The target was the tyrosine-protein phosphatase domain of putative tyrosine phosphatase 197R from Invertebrate iridescent virus 6.

Target sequence: RPTLGSLSDKKALFGGYPTQEQVYLLESIGVEWFVDLTLGNEKRTTPYIIQNKEKYITFPIMDQRVPENIIEFVKFINKLVNIISGLTDCEKLYIHCKGGHGRSGLIAATLLCVMDEISPEKAIKETTLSHPQTKAQCNFLHYLFGSQNINND

Starting minibinder sequence: MDLELNEKFIELFEELFEDLVKEIKKKHPELKEYVDEEVKEFFKNVRKNKDAAVRIFFRLLRILSQ

Backbone model:
């Protein structure tokens, strides 16, 4: 039932690293916040400019991996939930990595679990194009939100 | 590379958790006693069993996002 952004009535979008023209298009449909999950040294990621630079958030995650510092990740997710909850009906947030797959999919699935209270299994299925891609990313989601004891797996 | 900066980050985590608790009690005052029990469990675990503390945090974050 929930799709990407359903927690926020499609307020959270995710995808790949945007070109400057894609940034302009995203802003034209109401995207105020840009969340960049890439490392500073990833190839073929040309920095872009947004209207309101304090609404640019970074949280680098190594490609195909999971966050290394769980406490910083908790802080980051809390910040995103607060931002998404405070958006007006016309405002949106864009979460991206480089290709628009594993890393942004992990964050999208995490937000679905938190805000729509769905299972990790369902969140992974419902993030169709940008889903968590690796076993480690899927296991991380189960670690955070599993309906079973995390101690078993 | 396990921990390290843990003490400073744990202090920030505790501050973040206390802010989360305040917001939940404001939005859902009827849950006060449940939240108080989760607070006790959080502080029991935050230095000994970080995984349990993280799960408590996300359990409460779900409540606030409702």
């Amino acid at each position: 039932r929930p799709t990407l952004g359903s927690l926020s009535d499609k307020k959270a979008l995710f995808g790949g690293y945007p070109t400057q023209e894609q940034v302009y298009l995203l802003e034209s449909i109401g995207v105020e916040w840009f969340v960049d999950l890439t490392l500073g040294n990833e190839k073929r990621t040309t920095p872009y400019i947004i209207q309101n630079k304090e609404k640019y958030i970074t949280f680098p995650i190594m490609d195909q991996r999971v966050p290394e510092n769980i406490i910083e990740f908790v802080k980051f997710i809390n910040k995103l939930v607060n931002i998404i909850s405070g958006l007006t009906d016309c405002e949106k947030l864009y979460i991206h990595c480089k290709g628009g797959h594993g890393r942004s999919g992990l964050i999208a699935a995490t937000l679905l679990c938190v805000m729509d209270e769905i299972s990790p299994e369902k969140a992974i299925k419902e993030t169709t194009l940008s889903h968590p891609q690796t076993k480690a990313q899927c296991n991380f989601l189960h670690y955070l939100f599993g309906s079973q004891n995390i101690n078993n797996d | 590379m396990d921990l390290e900066l843990n003490e400073k980050f744990i202090e920030l985590f505790e501050e973040l958790f206390e802010d989360l608790v305040k917001e939940i009690k404001k939005k859902h005052p009827e849950l006060k006693e449940y939240v108080d029990e989760e607070v006790k469990e959080f502080f029991k675990n935050v230095r000994k069993n970080k995984d349990a503390a993280v799960r408590i945090f996300f359990r409460l974050l779900r409540i606030l996002s409702q």

All structures and binding effects described here were predicted by computation, and none was measured in a laboratory.

The first step made two changes in helix 1 of the binder, F9Y and L16P. The starting design served as the template, the best design so far, but had no reliable placement on the target, so neither old residue had known partners. The variant was predicted to bind less tightly than the template, and its placement was also uncertain. Proline may have disturbed the helix, although its effect could not be separated from the tyrosine's.

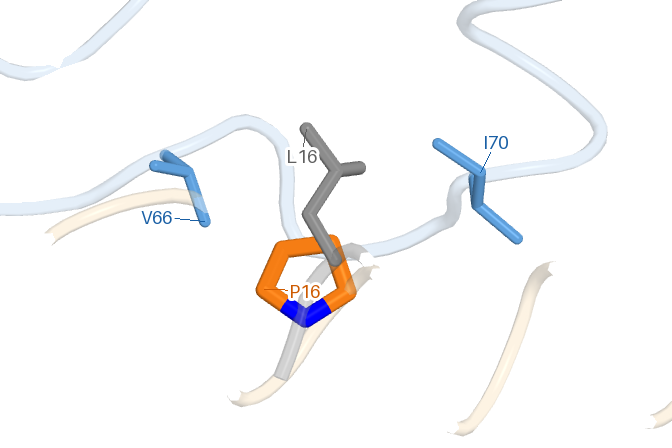
L16P near target V66 and I70, with the old binder laid onto the new pose, the old side chain gray, the new one orange and target residues blue. Here and below, any dashes link polar atoms that lie close in one sampled model; some don't hold up in repeat predictions, and the text doesn't count them.

The next step combined F13M in helix 1 with F57T in helix 3, replacing phenylalanines whose contacts were undefined. The pair was computed to be roughly neutral for affinity and was not kept. No dependable complex emerged, so the result said little about the value of either ring in a well-seated binder.

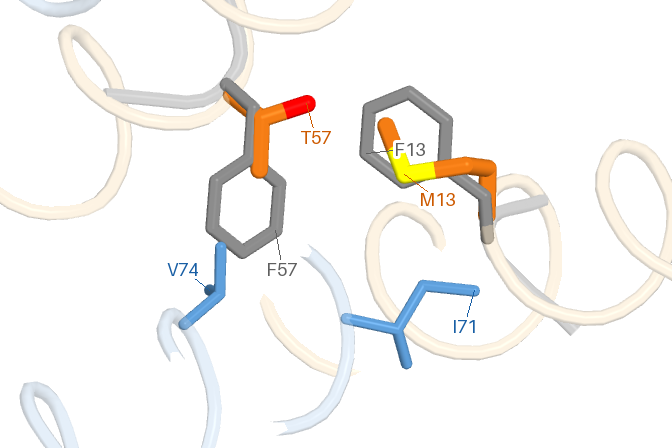
F13M and F57T near target I71 and V74, with the old binder laid onto the new pose.

R55W and S65W put large aromatic groups at two helix 3 positions without established partners. Predicted binding was diminished. The added hydrophobic surface did not settle the binder on a site, and no contacts were available to explain the decline.

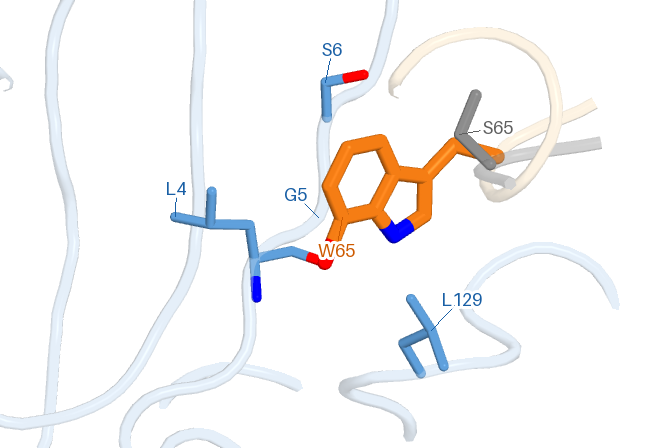
S65W near target L4, G5, S6 and L129, with the old binder overlaid on the new pose.

F9I and I10M exchanged neighboring hydrophobic residues of helix 1, again of unknown contacts, for others of different shape. With these changes, the binder was expected to bind less avidly. Its position stayed unresolved, and neither change could be blamed separately.

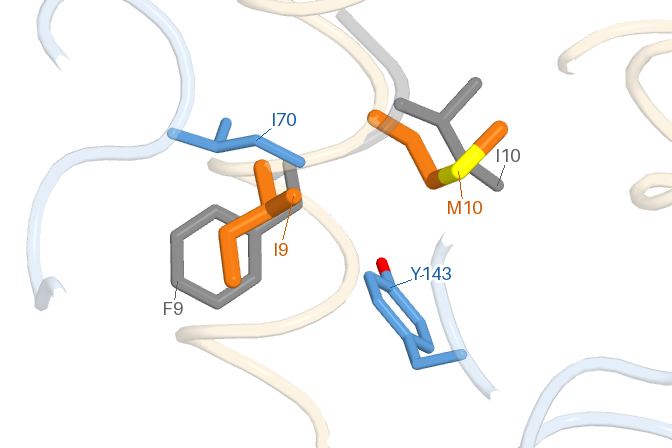
F9I and I10M near target I70 and Y143, with the old binder laid onto the new pose.

I10Y introduced a ring into helix 1, while L61I moved a side-chain branch closer to the backbone of helix 3. Neither original residue had an assigned partner. The changes rendered the binder less potent in predicted binding, still without a trustworthy placement. Isoleucine favors helices less than leucine does, which may have contributed.

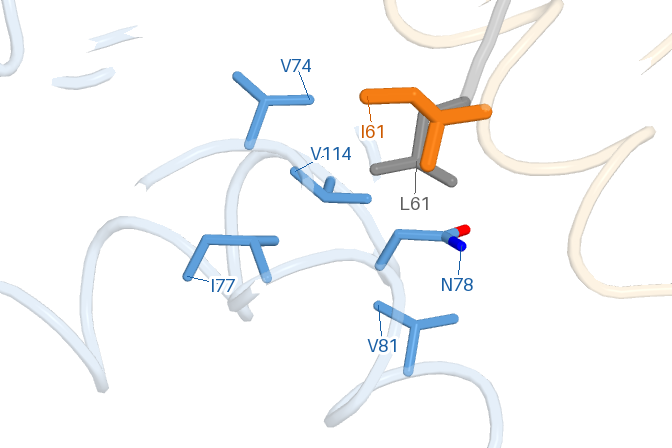
L61I beside target V74, I77, N78, V81 and V114.

R55N alone replaced a long, charged helix 3 residue, its contacts still undefined, with a short neutral amide. This variant was modelled as binding less tightly, and the starting design remained the template. The complex was too uncertain to supply a reason.

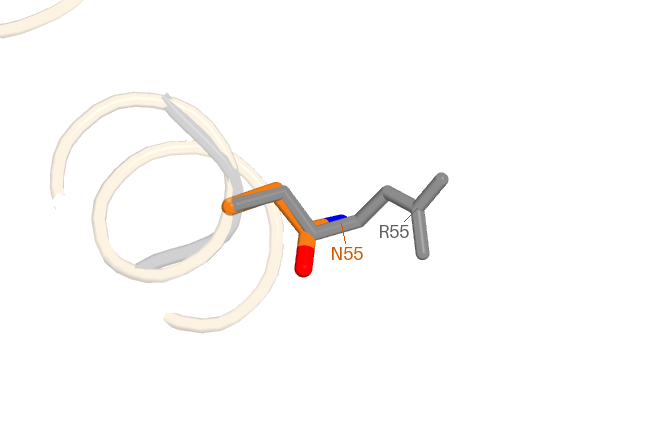
R55N with the old binder laid onto the new pose and no target residue near enough to draw.

F9Q exchanged the helix 1 phenylalanine, which had no known partner, for a polar amide. In the predicted complex this was a strongly affinity-enhancing change, and the variant became the template. The binder now had a well-defined position, with Q9 hydrogen-bonding to target N69 and resting against target I71. Glutamine plausibly suited this spot, where a polar loop residue adjoined a hydrophobic helix surface, by offering both a flexible carbon stem and a hydrogen-bonding tip. Neither tyrosine nor isoleucine, tried earlier in pairs, offered that combination.

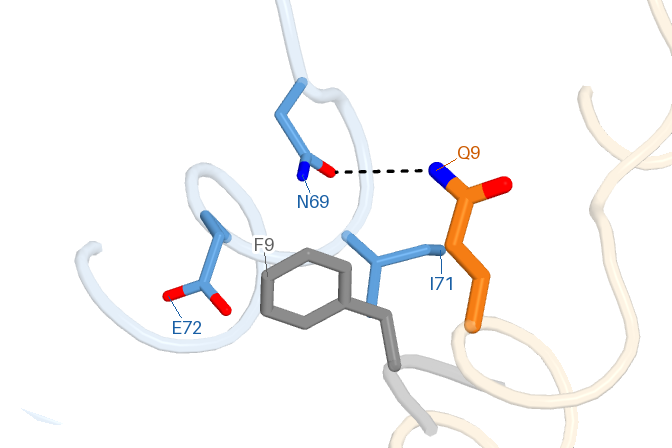
F9Q beside target N69, I71 and E72.

F58Y and R62N were then made in helix 3. Binder F58 had nestled among target V74, I77, V114, L144 and F145, while binder R62 had lain against target V114, M115 and E117, forming a salt bridge with the glutamate. Computed binding was greatly diminished, and the binder lost its defined position. A hydroxyl may have been costly in so hydrophobic a pocket, and asparagine lacked the reach and charge of arginine. Either could have been responsible.

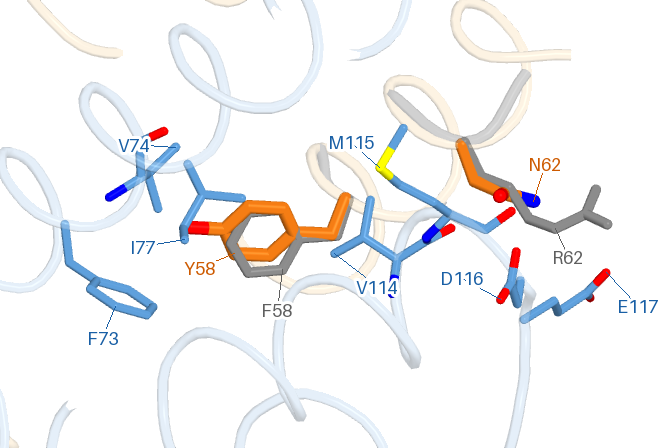
F58Y and R62N laid onto the earlier pose, near target F73, V74, I77, V114, M115 and E117.

The following step paired L16K with K50R. Binder L16 had leaned on target K75, and binder K50 on target I70. With both changes, the binder was expected to bind far less avidly, and it could no longer be placed reliably. A new positive charge beside target K75, where leucine had supplied a nonpolar surface, was a plausible cause, though K50R was not tested alone.

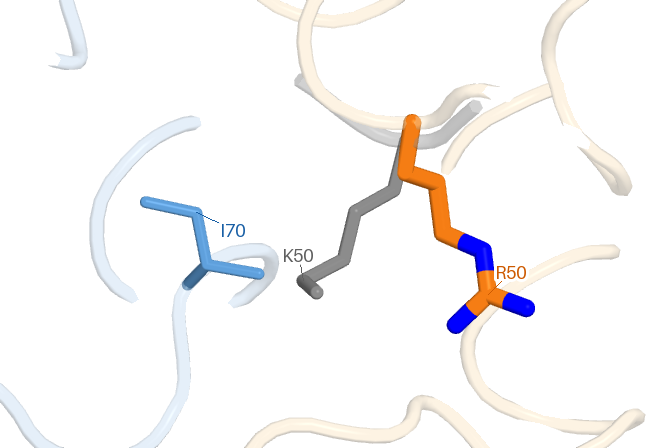
K50R near target I70, with the variant laid onto the earlier pose.

R55K kept the positive charge of a residue that had hydrogen-bonded to the backbone of target Y143. The change rendered the binder far less potent in modelled binding. Lysine only grazed target Y143, L144, G146, Q148 and N149. Elsewhere, binder R62 lost its salt bridge and binder Q66 its hydrogen bond to the backbone of target M115, and new contacts with target I70 and C113 evidently did not compensate. Position 55 seemed to depend on hydrogen-bond geometry more than on charge.

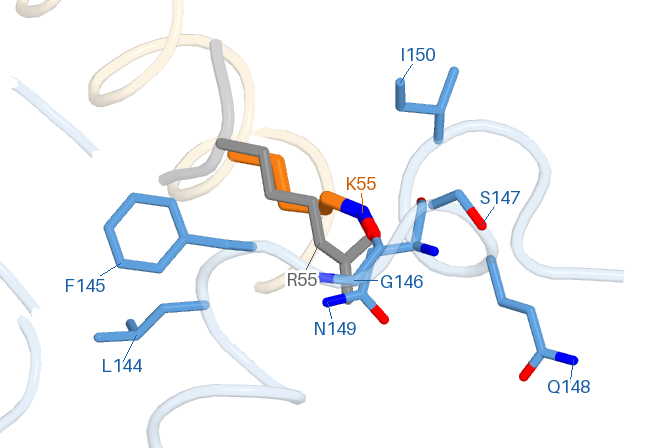
R55K beside the target stretch from L144 to I150.

L16V and R62K shortened two binder side chains, the leucine that had touched target K75 and the arginine that had engaged target V114, M115 and E117. The variant was predicted to bind much less tightly than the template, and no dependable arrangement remained. Valine, short and less comfortable in a helix, may have withdrawn support from target K75, but this step did not separate the two changes.

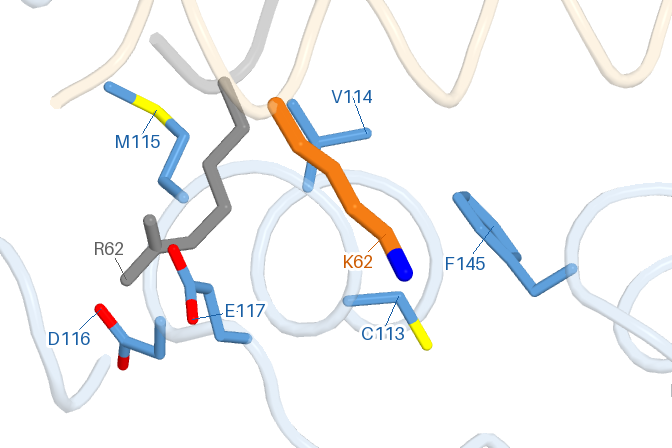
R62K near target C113, V114, M115, D116, E117 and F145.

F58I and L61W redistributed bulk along helix 3. Binder F58 had occupied the pocket lined by target V74, I77, V114, L144 and F145, and binder L61 had met target I77, N78, V81 and V114. The pair was computed to reduce affinity sharply, leaving the binder without a clear placement. Both replacements were hydrophobic, which suggested that shape mattered too: isoleucine may have underfilled one site, or tryptophan crowded the other.

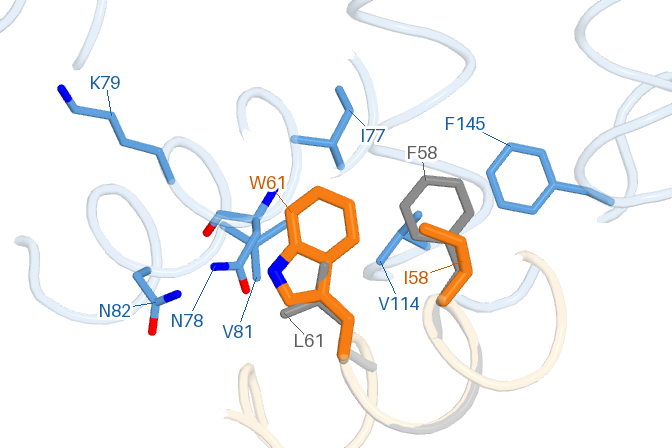
F58I and L61W laid onto the earlier pose, near target I77, N78, V81, N82, V114 and F145.

L3Y and R55Q came next. Binder L3, in a loop, had made no persistent target contact, whereas R55 had bonded to the backbone of target Y143. Predicted binding was enhanced, and both changes joined F9Q in the template. Y3 also lacked a steady partner, but Q55 preserved the backbone hydrogen bond and added contact with target G146. Binder V54 moved from target V74 to I70 and Y143, binder R62 gained a bond to the backbone of target C113, and binder L61 drew away from target I77 and N78. Glutamine may have combined adequate reach with a suitable polar tip, although a contribution from Y3 could not be excluded.

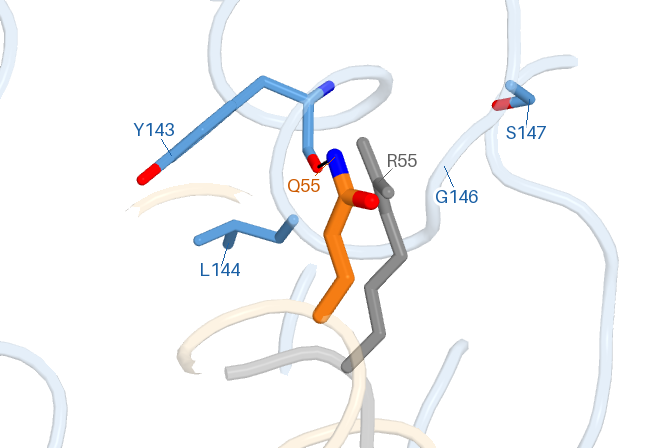
R55Q beside target Y143, L144, G146 and S147.

F13G removed a helix 1 ring that had covered target I71 and V74, and D51Q replaced an aspartate that had touched and hydrogen-bonded to target Y143. With this pair, the binder was expected to bind less avidly. G13 scarcely reached target I71, while Q51 still bonded to target Y143. The binder shifted, bringing its Y3 against target I70, F140 and Y143, but parting its L12 from target K75 and its V54 from target I70 and Y143. Loss of the ring, or the flexibility of glycine, may have unseated helix 1, though D51Q could have shared the blame.

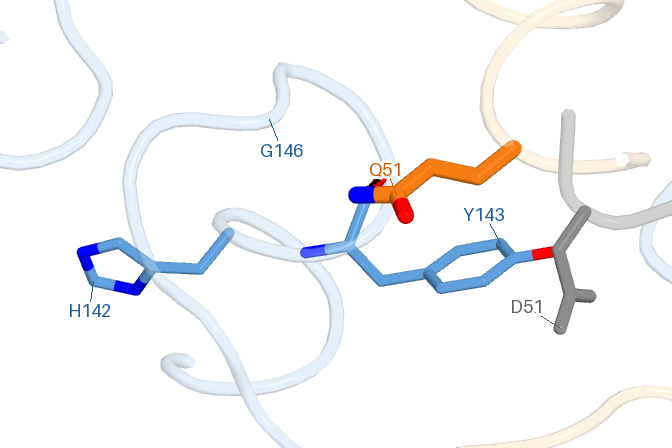
D51Q beside target H142, Y143 and G146.

L61S put a small polar residue in place of the leucine that had rested on target V81 and V114. This single change rendered the binder far less potent in computed binding, and its position became uncertain. Serine presumably could not span the two valines, marking this leucine as a likely hydrophobic anchor.

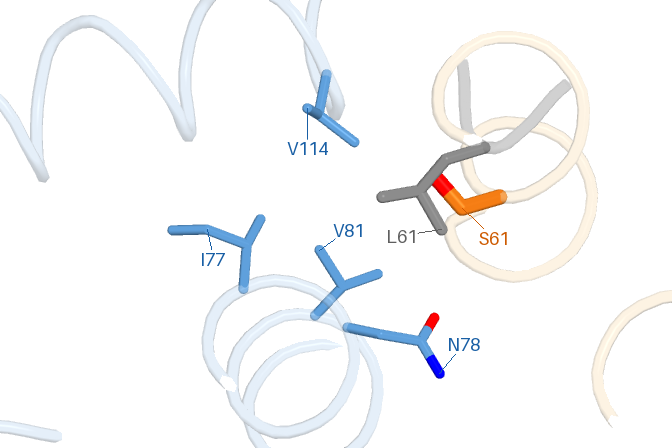
L61S near target I77, N78, V81 and V114.

E23K was then combined with R62K. Binder E23, in helix 1, had no lasting target contact, while R62 had bonded to the backbones of target C113 and I118 and lain against V114 and E117. The variant was predicted to bind more tightly and became the template. K23 only brushed target N82, and K62 settled against target V114 and F145 without the arginine's hydrogen bonds. The lysine's carbon chain may have suited that nonpolar surface, or the charge reversal at position 23 may have helped indirectly. The result cast suspicion on L16V in the earlier pairing with R62K, although the template had changed in between.

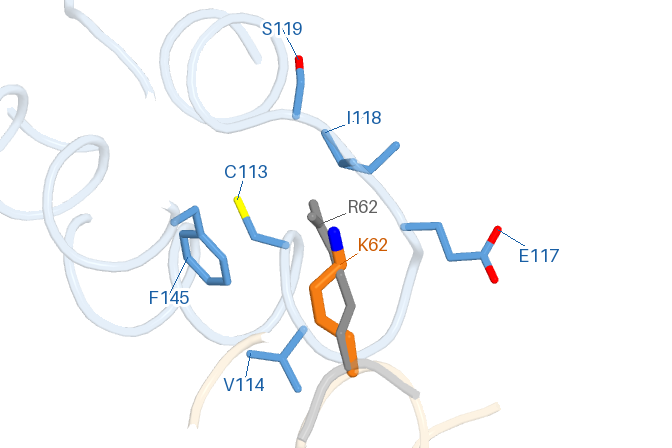
R62K near target C113, V114, E117, I118, S119 and F145.

L64Y and Q66N altered the binder's C-terminal end, where L64 had made glancing contact with target N82 and Q66 had touched and hydrogen-bonded to target E117. The pair was modelled as about neutral for affinity and was not carried forward. Y64 remained marginal, while N66 retained the interactions with target E117 and added a bond to the backbone of target V114. This edge of the interface appeared tolerant, and an extra hydrogen bond brought no evident net benefit.

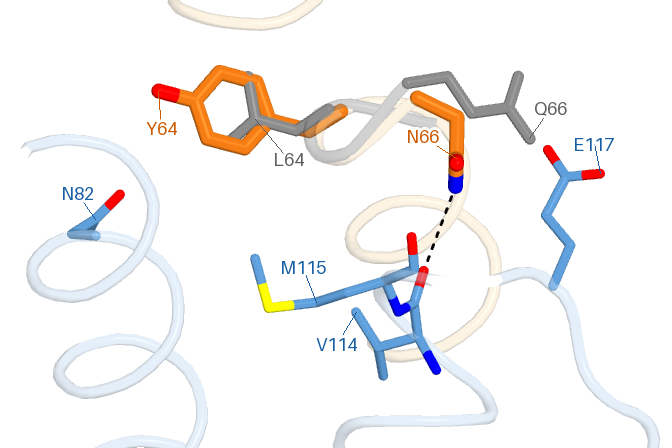
L64Y and Q66N near target N82, V114, M115 and E117.

L61R placed a long, charged side chain where leucine had contacted target V81 and V114. Predicted binding was diminished. Arginine kept both valine contacts and hydrogen-bonded to target N78 and N82, while binder F58 gained contact with target V74 and binder S65 lost target M115. Its carbon stem probably replaced part of the leucine, consistent with a milder loss than serine caused, but the new bonds may not have repaid the cost of partly burying a charge.

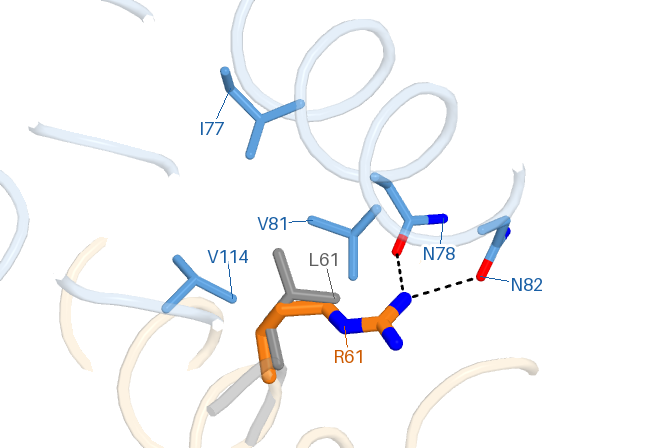
L61R beside target I77, N78, V81, N82 and V114.

Q55Y substituted an aromatic ring for the glutamine that had bonded to the backbone of target Y143 and touched G146. With this change, the binder was expected to bind less avidly, and the template stood. Tyrosine lay against target I150 instead. Binder F58 and L61 gained contacts, but F13 lost target V74, and V54 lost target I70 and Y143. As with lysine, forfeiting the backbone bond seemed to disturb the interface well beyond position 55.

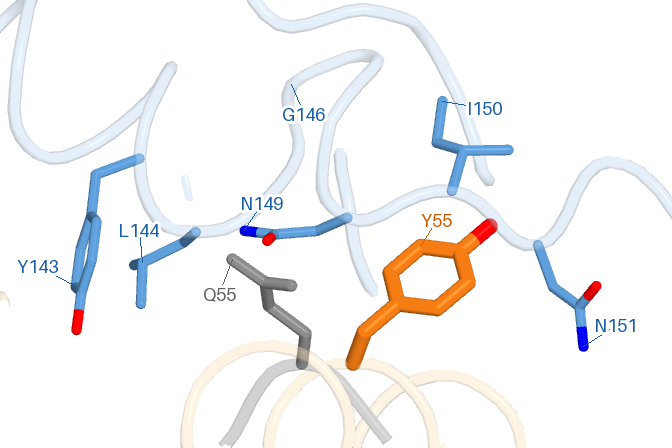
Q55Y near target Y143, L144, G146, N149, I150 and N151.

The best design overall carried L3Y, F9Q, E23K, R55Q and R62K. It had a confidently modelled interface and was predicted to bind far better than the starting design.

Final sequence: MDYELNEKQIELFEELFEDLVKKIKKKHPELKEYVDEEVKEFFKNVRKNKDAAVQIFFRLLKILSQ

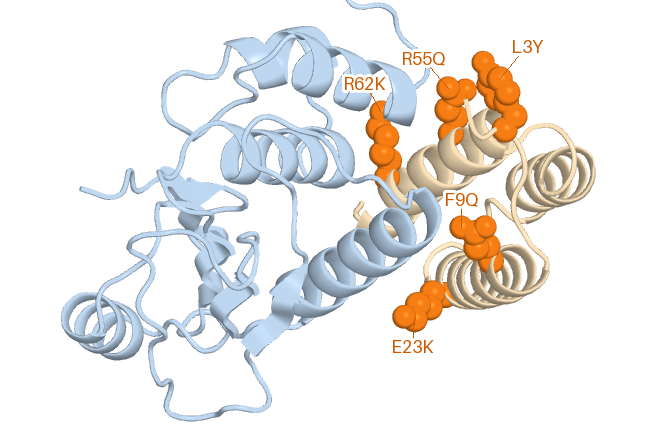
The whole final complex, with the target pale blue, the binder pale orange and side chains differing from the start as orange spheres.

The predictions favored a binder that covered the target's hydrophobic helical surface with closely fitted nonpolar side chains. Helix 3 supplied the center: phenylalanine at 58 against target F73, I77, V114, L144 and F145, and leucine at 61 across target V81 and V114, flanked by binder V54 and F57. Binder L5, L12, F13 and L16 covered target I71, V74 and K75. The evidence was firmest for L61, since positions 13, 16, 57 and 58 were changed only in pairs, and 5, 12 and 54 not at all.

Around that center, the predictions favored polar residues of suitable reach. Glutamine was strongly preferred to phenylalanine at binder position 9, although it was no longer among the steady contacts in the final complex. Glutamine at 55 and aspartate at 51 hydrogen-bonded to target Y143, lysine at 62 lay along target V114 and F145, and either amide at 66 could engage target E117. The predictions disfavored serine or arginine at 61 and lysine, asparagine or aromatic rings at 55. With the lesser certainty of paired changes, they also argued against reshaping F58, stripping position 13 of its side chain, or replacing L16 with proline, lysine or valine.